# Sequence changes and predicted binding in a minibinder against a Nitrosococcus protein-tyrosine-phosphatase

Target, a protein-tyrosine-phosphatase from Nitrosococcus (possibly one domain of it): MMILREWFQGSKQVLPRSSEDKIGVLFVCMANFCRSPMAKGLFQQLVAHHHLSHAIFVDAAGTHGHFAGERPDPRARTCCRRRGIDIDRYRARQIQPIDFIKFDYLIAMDHSNLAMLKKLTPEGQARKIRLLLELAPHLRRQDVPDPYYGPPSEFEASLDLIEEAAHSLLNEIRQRHLSSLAPSSG
Starting binder, a 92-residue minibinder: MRRPPENLTHEEVDEYLPNFEDEHPVDWKAVKREFLRERGYDADLYGLDSDDEDDFDGVSDEDYDEYLEEYQEYVYDRLRELMREADRERGR

A model of the two together, with the target as the first chain:
């Protein structure tokens, strides 16, 4: 009788995880209309393929809100659909101050996005902001170009760049955060 | 000097947009509300304030894409108009 009570008291010192125990990844472009919806959809699929949806949360936002509430660009939807990625029900949204706290990685598509994120960030959160193609230096590209102004082939080209960097991003997250979830010898 | 705002392409407008909105915040919900009312689109069906995943039920992809094409031009025309107004303020 007394042994069971003491046993439960000891085991209750392990704190439960918060409702935000996943590693948060936010992809950011200008309007959340072309590049960041494609990046969100592709990375979610990659995370699911590796059976990591329980550990990684993926979202997207824009630095600006002029298409807030709208579905992604039809060319982005078509490009993703060809690869088995469904982004049809995504809604553009503008980044909010809470996003800098809620997410562990804020991933900019280009240097303009990066500069705007650094301007918008609360104090102490700038370390979370990364340029996507820095994760894939072998591509010798700094920016994922905005395909909005170009032909549909630019959407395919942009998504190819995103895919390459997404594999590197997932590997970094697994090494930095998910290997530490394994039982340690302490 | 850049071209007058009414002559800017979408790309040219977007080039100025990051600095423009620092001085001239825009209520994009109000812009969309005005558009929907002027063009006769159902605000509930076209998801004005909803994050409901059932939004656009009863709107075909073709009808949505047609709506979206109109709304994109409206957004950029609105931005050009605001830039024109800002240019007039600077000229004072």
């Amino acid at each position: 009788m007394m042994i069971l009570r003491e046993w439960f008291q000891g085991s209750k010192q392990v704190l439960p995880r918060s409702s935000e125990d996943k590693i948060g990844v936010l992809f950011v472009c200008m309007a959340n209309f072309c590049r960041s919806p494609m990046a969100k959809g592709l990375f979610q699929q990659l995370v699911a393929h590796h059976h990591l949806s329980h550990a990684i949360f993926v979202d997207a936002a824009g630095t600006h809100g002029h298409f807030a509430g709208e579905r992604p660009d039809p060319r982005a939807r078509t490009c993703c659909r060809r690869r088995g990625i469904d982004i049809d029900r995504y809604r553009a949204r503008q980044i909010q101050p809470i996003d800098f706290i809620k997410f562990d990685y804020l991933i900019a598509m280009d240097h303009s996005n990066l500069a705007m994120l650094k301007k918008l960030t609360p104090e102490g959160q700038a370390r979370k902001i990364r340029l996507l193609l820095e994760l894939a230096p072998h591509l010798r590209r700094q920016d994922v170009p905005d395909p909005y102004y170009g032909p549909p082939s630019e959407f395919e080209a942009s998504l190819d760049l995103i895919e390459e960097a997404a594999h590197s991003l997932l590997n970094e997250i697994r090494q930095r955060h998910l290997s530490s979830l394994a039982p340690s010898s302490g | 000097m850049r071209r007058p705002p009414e002559n800017l392409t979408h790309e040219e407008v977007d080039e100025y947009l990051p600095n423009f909105e620092d001085e001239h915040p825009v209520d994009w919900k109000a812009v969309k509300r005005e558009f929907l009312r002027e063009r006769g689109y159902d605000a509930d069906l076209y998801g004005l304030d909803s994050d409901d995943e059932d939004d656009f039920d009863g709107v075909s992809d073709e009808d949505y894409d047609e709506y979206l094409e109109e709304y994109q031009e409206y957004v950029y025309d609105r931005l050009r108009e605001l830039m024109r107004e800002a240019d007039r303020e600077r000229g004072r």

Enzymes of this family remove phosphate from tyrosine side chains. Every structure and every effect on binding described here came from calculation, and none was tested at the bench.

## The site

The target surface was mostly loop, with H64 to P72 at its center and M30, F33, R89, R91 and the neighboring tyrosines Y148 and Y149 around it. Helical residues P74, R77, M116 and K119 completed it. It mixed aromatic rings with many positive charges and one prominent acid, E70.

In the starting model, binder helix 1 (H10 to D22) ran past target Y148, Y149, M30, H64 and K119. Helix 2 supplied W28 and K32, a loop placed D55 and F56 near target R91, and helix 3 (D61 to Y76) covered target E70, R71, F67 and R77. Each step below put two swaps into the parent sequence, meaning the best design up to that point.

## Step 1: E11R and D22E

Both swaps were in binder helix 1. E11 rested against target Y149, and D22 formed a salt bridge with target K119. Together, the swaps were predicted to be helpful, and both were carried forward. R11 still lay against Y149 and E22 kept the salt bridge, so the contacts do not explain the gain, nor show which swap produced it.

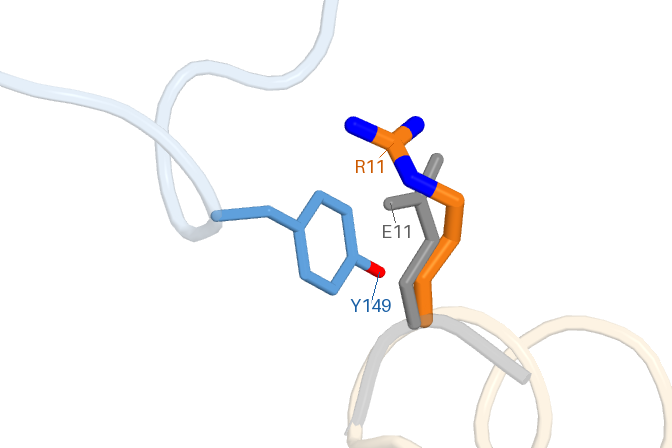
E11R in close-up beside target Y149, with the old side chain gray, the new one orange and the target blue. These views use one predicted model apiece and draw its polar contacts as dashes; a bond that most other predictions lack is treated as absent in the text.

## Step 2: S50T and E53G

These swaps fell in the binder loop before helix 3. S50 made slight contact with target G69, R91, A92 and R93, and E53 grazed R91. The pair was predicted to be harmless, neither better nor worse, and the parent sequence stayed as it was. T50 kept only a light touch on R91, and G53 made no steady contact. Such weak contacts probably had little to lose.

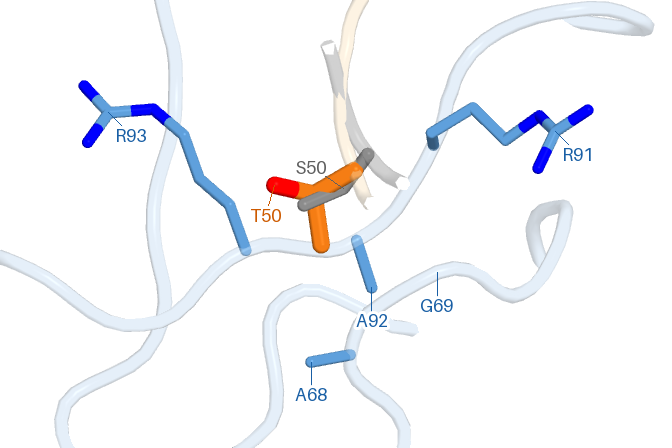
S50T in close-up, with target A68, G69, R91, A92 and R93.

## Step 3: H10R and E69A

H10, in helix 1, lay against target Y148 and Y149. E69, in helix 3, had no steady contact with the target. This pair was predicted to be helpful and became part of the parent sequence. R10 stayed against both tyrosines and added a hydrogen bond to Y148, while A69 still touched nothing. Elsewhere, the backbone of binder D52 gained a hydrogen bond to target R91, and binder D61 no longer sat close to the like-charged D88. The new bond at Y148 may have contributed, but the swaps were not separated.

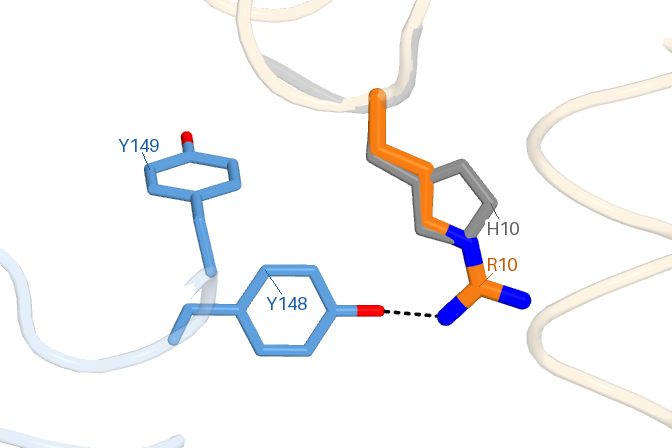
H10R in close-up, with target Y148 and Y149.

## Step 4: W28N and Y76V

W28, in helix 2, covered target G65 and H66; Y76, in helix 3, lay against F67 and Y148. Replacing both was predicted to be strongly harmful, and the parent sequence was kept. N28 still touched G65 and H66 and gained a hydrogen bond to the backbone of G65, but V76 lost steady contact altogether. The likely cost was aromatic surface, which one new polar bond did not repay.

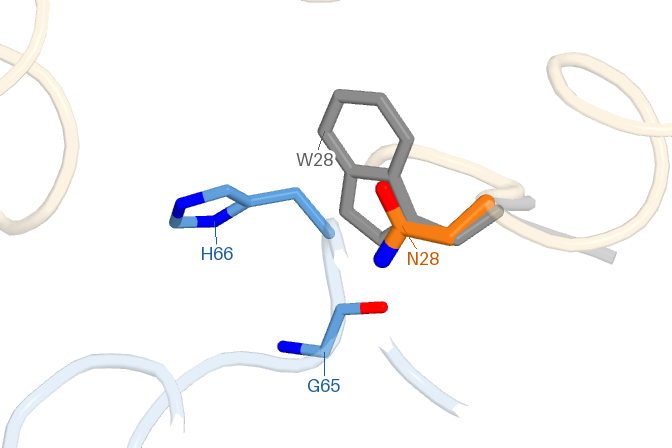
W28N in close-up, with target G65 and H66.

## Step 5: N19G and E21R

Both helix 1 residues sat at the edge of the interface, N19 brushing target K119 and E21 brushing H64. Even so, the pair was predicted to be strongly harmful and was dropped. G19 lost its contact. R21 gained a hydrogen bond to the backbone of T63 and lay against H64, yet the binder shifted, and L17, P18 and D52 each lost a contact. Glycine loosens helices, and E21R reversed a charge; either could have contributed.

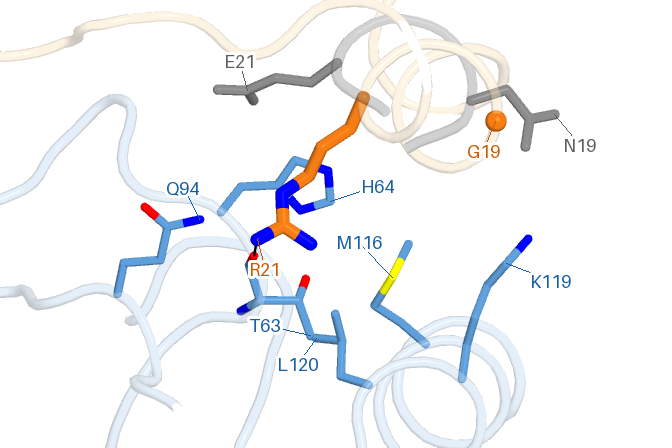
E21R and N19G in close-up, with target T63, H64, Q94, M116, K119 and L120.

## Step 6: E53Q and F56S

In the loop, E53 lightly touched target R89 and R91, while the ring of F56 lay against R71 and R91. Swapping both was predicted to be harmless, with no clear change, and the parent sequence stood. Q53 had no steady contact, and S56 only grazed R71 and R89. The F56 ring therefore seems to have added little to predicted binding, despite its visible contacts.

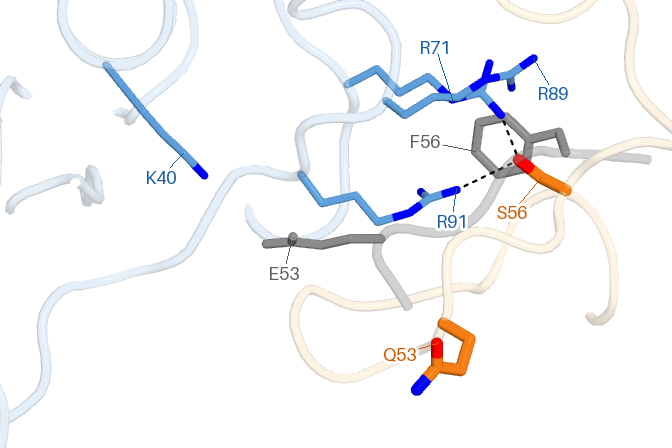
F56S and E53Q in close-up, with target K40, R71, R89 and R91.

## Step 7: Y64F and Q72A

Both swaps removed polar groups from helix 3. Y64 hydrogen-bonded to target E70 and to the backbone of R71, and also lay against R71. Q72 hydrogen-bonded to Y148 and touched F33, F67 and Y148. The result was predicted to be plainly harmful, and neither swap was kept. F64 rested on R71 and R77 without the hydrogen bonds, and A72 reached only F67. Loss of these polar contacts is the likely reason, though the share of each swap is unknown.

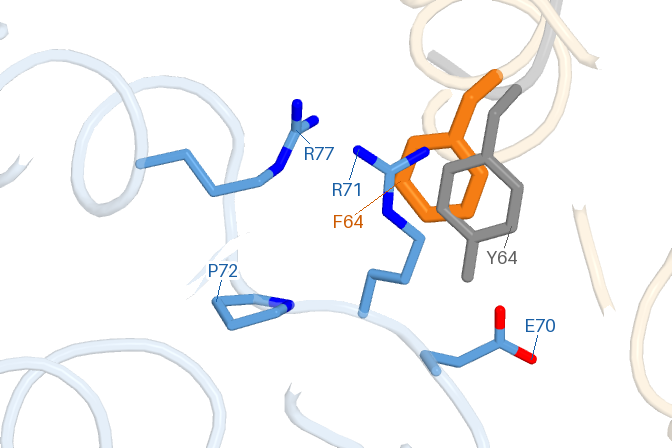
Y64F in close-up, with target E70, R71, P72 and R77.

## Step 8: D49E and E53D

Each of these loop swaps exchanged one acid for the other. D49 made slight contact with target G69 and R91, and E53 with R89 and R91. The pair was predicted to be harmless, and the parent sequence did not change. E49 still grazed R91, D53 had no steady contact, and the D52 backbone bond to R91 disappeared. With the charge conserved and the contacts weak, little change is unsurprising.

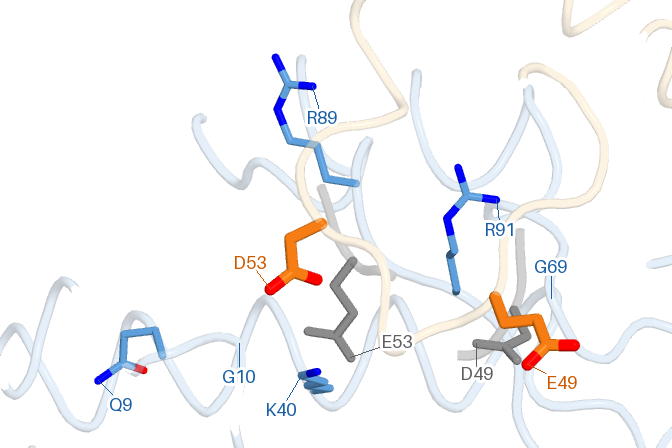
D49E and E53D in close-up, with target Q9, G10, K40, G69, R89 and R91.

## Step 9: L48E and E53P

L48 lightly touched target G69 and R91, and E53 grazed R89 and R91. These loop swaps, too, were predicted to be harmless, and the parent sequence remained in place. The backbone of E48 formed a hydrogen bond to R91 while that of D52 lost one, and P53 only brushed R89. One backbone bond may simply have stood in for the other.

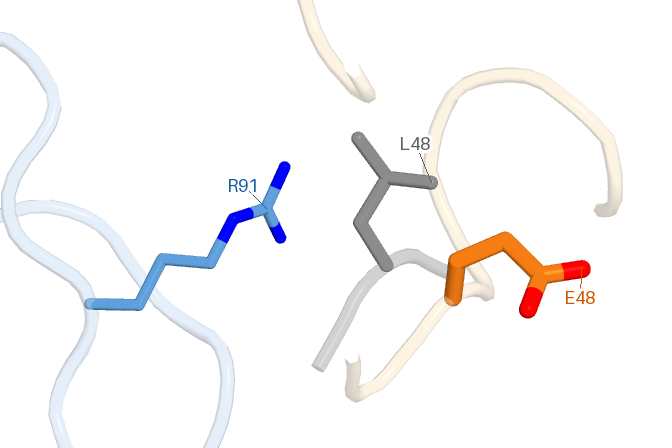
L48E in close-up, with target R91.

## Step 10: L17Y and V75G

L17, in helix 1, nestled against target M30, H64 and H66. V75, in helix 3, covered H66 and F67. The two swaps together were predicted to be strongly harmful and were not kept. The model gave no trustworthy placement of the binder, so new contacts cannot be read. Tyrosine's extra bulk at 17 and the side chain lost at 75 are both plausible causes.

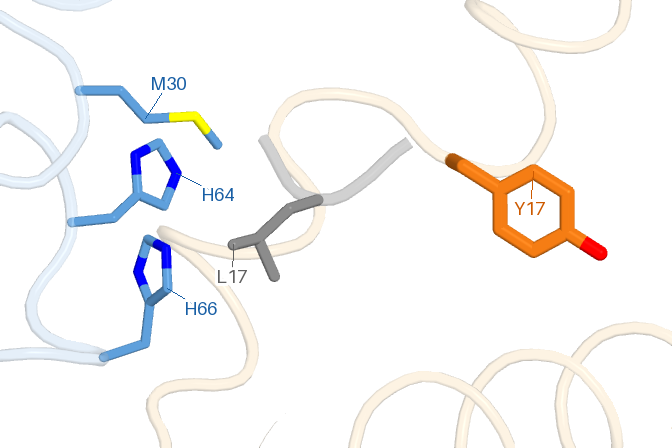
L17Y in close-up, with the variant laid onto the earlier design's pose near target M30, H64 and H66.

## Step 11: D65S and L68Q

In helix 3, D65 held a salt bridge with target R77 and touched P74, while L68 lay against F33 and E70. The swaps were predicted to be plainly harmful, and the parent sequence was retained. S65 only grazed P74 and R77. Q68 kept F33 and gained hydrogen bonds to E70 and to the backbone of R71. Loss of the charge pair with R77 probably mattered, but L68Q was not tested alone.

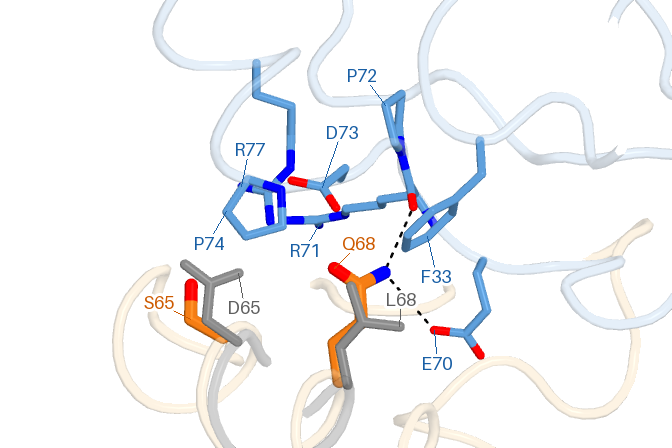
L68Q and D65S in close-up, with target F33, E70, R71, P72, D73, P74 and R77.

## Step 12: L48Y and Y71E

L48, in the loop, lightly touched target G69 and R91; Y71, in helix 3, lay against E70. This combination was predicted to be strongly harmful and went no further. Y48 made slight contact with A68 and G69. E71 stayed beside E70, which placed two negative charges together. That repulsion is the likeliest cause.

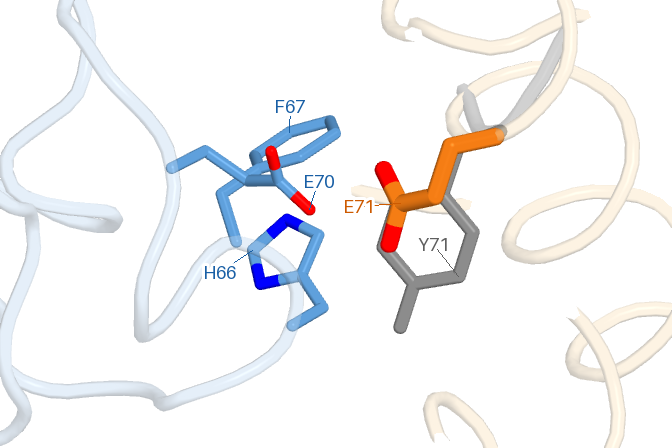
Y71E in close-up, with target H66, F67 and E70.

## Step 13: R10A and S50D

R10 hydrogen-bonded to target Y148 and lay against Y148 and Y149, while S50 brushed G69, R91, A92 and R93. Changing both was predicted to be harmless, and the parent sequence was unaffected. A10 touched only Y149, D50 had no steady contact, and binder D14 gained a hydrogen bond to H66. That new bond may have offset the loss, so R10 looks useful rather than essential.

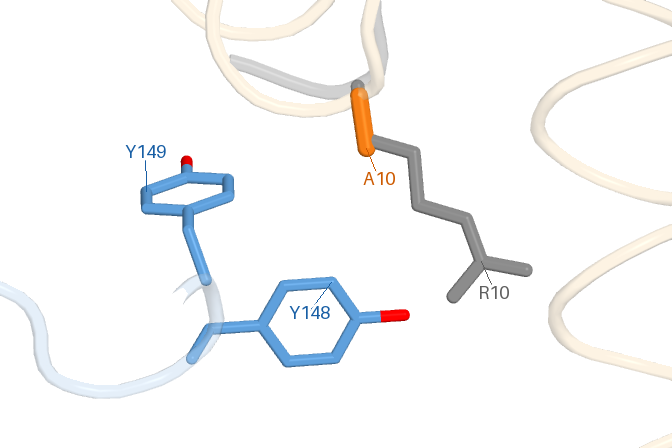
R10A in close-up, with target Y148 and Y149.

## Step 14: E21G and K32N

E21 grazed target H64 from helix 1, and K32 formed a salt bridge with E70 from helix 2. Swapping them was predicted to be strongly harmful, and both original residues stayed. The binder settled in a different pose, where G21 had no steady contact and N32 only brushed E123. The missing charge pair with E70 may have helped to release the original pose, as may glycine within a helix.

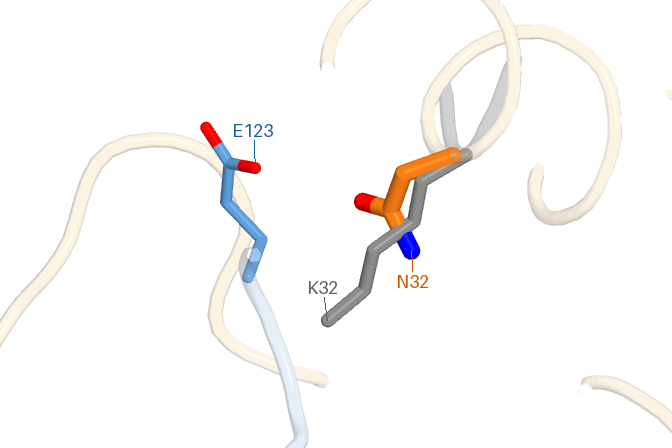
K32N in close-up near target E123, with the old binder laid onto the new pose.

## Step 15: E21Q and Y76R

E21 again grazed target H64, and Y76 lay against F67 and Y148. The pair was predicted to be strongly harmful and was set aside. Q21 brushed L120, R76 only skimmed Y148 and Y149, and the binder shifted, costing R10 its contacts with Y148 and D14 its contact with M30. Losing the aromatic ring at 76 is a likely contributor.

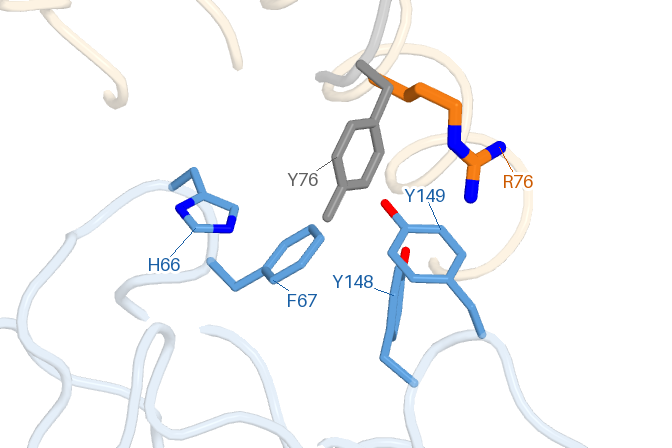
Y76R in close-up, with target H66, F67, Y148 and Y149.

## Step 16: R10I and R11W

Both arginines were in helix 1: R10 bonded to target Y148 and lay against Y148 and Y149, and R11 rested on Y149. Replacing them was predicted to be strongly harmful, so the arginines stayed. No reliable placement emerged, leaving the new contacts unknown. The loss of two positive charges for greasy side chains is one possible reason.

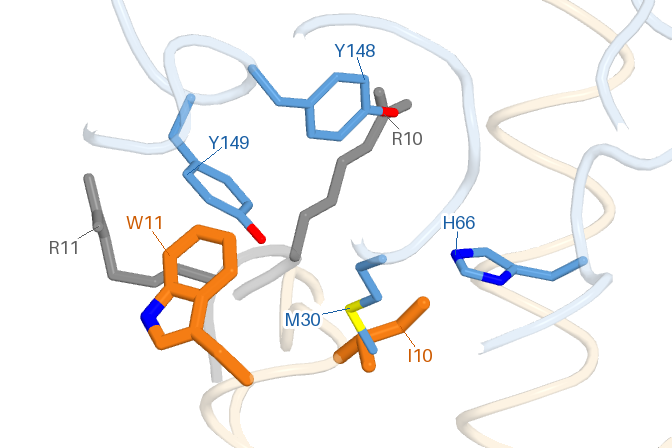
R11W and R10I in close-up, with the variant laid onto the earlier design's pose near target M30, H66, Y148 and Y149.

## The final design

The best design overall was the parent sequence left by step 3. It carried H10R, E11R, D22E and E69A, and was predicted to bind better than the starting design.

Final binder: MRRPPENLTRREVDEYLPNFEEEHPVDWKAVKREFLRERGYDADLYGLDSDDEDDFDGVSDEDYDEYLAEYQEYVYDRLRELMREADRERGR

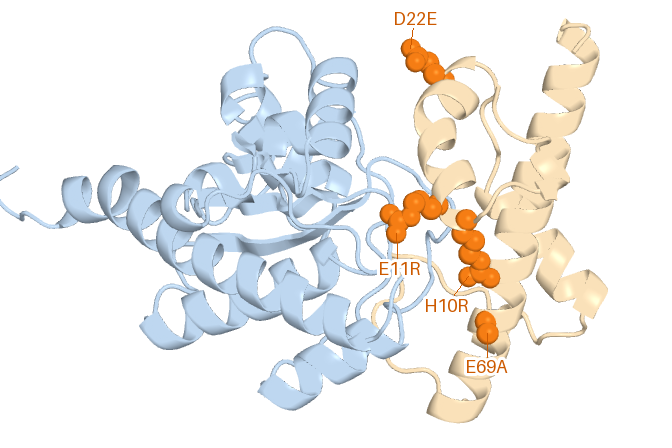
The whole final complex, with the target pale blue, the binder pale orange and the side chains that differ from the start shown as orange spheres.

## What this target wants from a binder

The predictions favor matching the target's charges. Acids suit its basic residues: D65 faces R77, and at position 22 either aspartate or glutamate paired with K119. Near E70, they favor lysine at 32 and tyrosine at 64 and 71; an acid at 71 is best avoided.

They also favor aromatic side chains at 28 and 76, against G65, H66, F67 and Y148. Both replacements at 76, valine and arginine, came in strongly harmful pairs. L17, V75, L68 and Q72 also appear worth keeping, though each was tested only once and with a partner.

Against Y148 and Y149, arginines at 10 and 11 came with the gains, but alanine at 10 was tolerated. E21 deserves caution: arginine, glycine and glutamine there all came in strongly harmful pairs, although its contact was slight and its partners also changed.

The loop from 48 to 56 was the forgiving region. Swaps at 49, 50, 53 and 56 were all harmless, as was L48E, while L48Y was tried only beside the damaging Y71E. Since every step joined two swaps, single changes would be the clearest next test.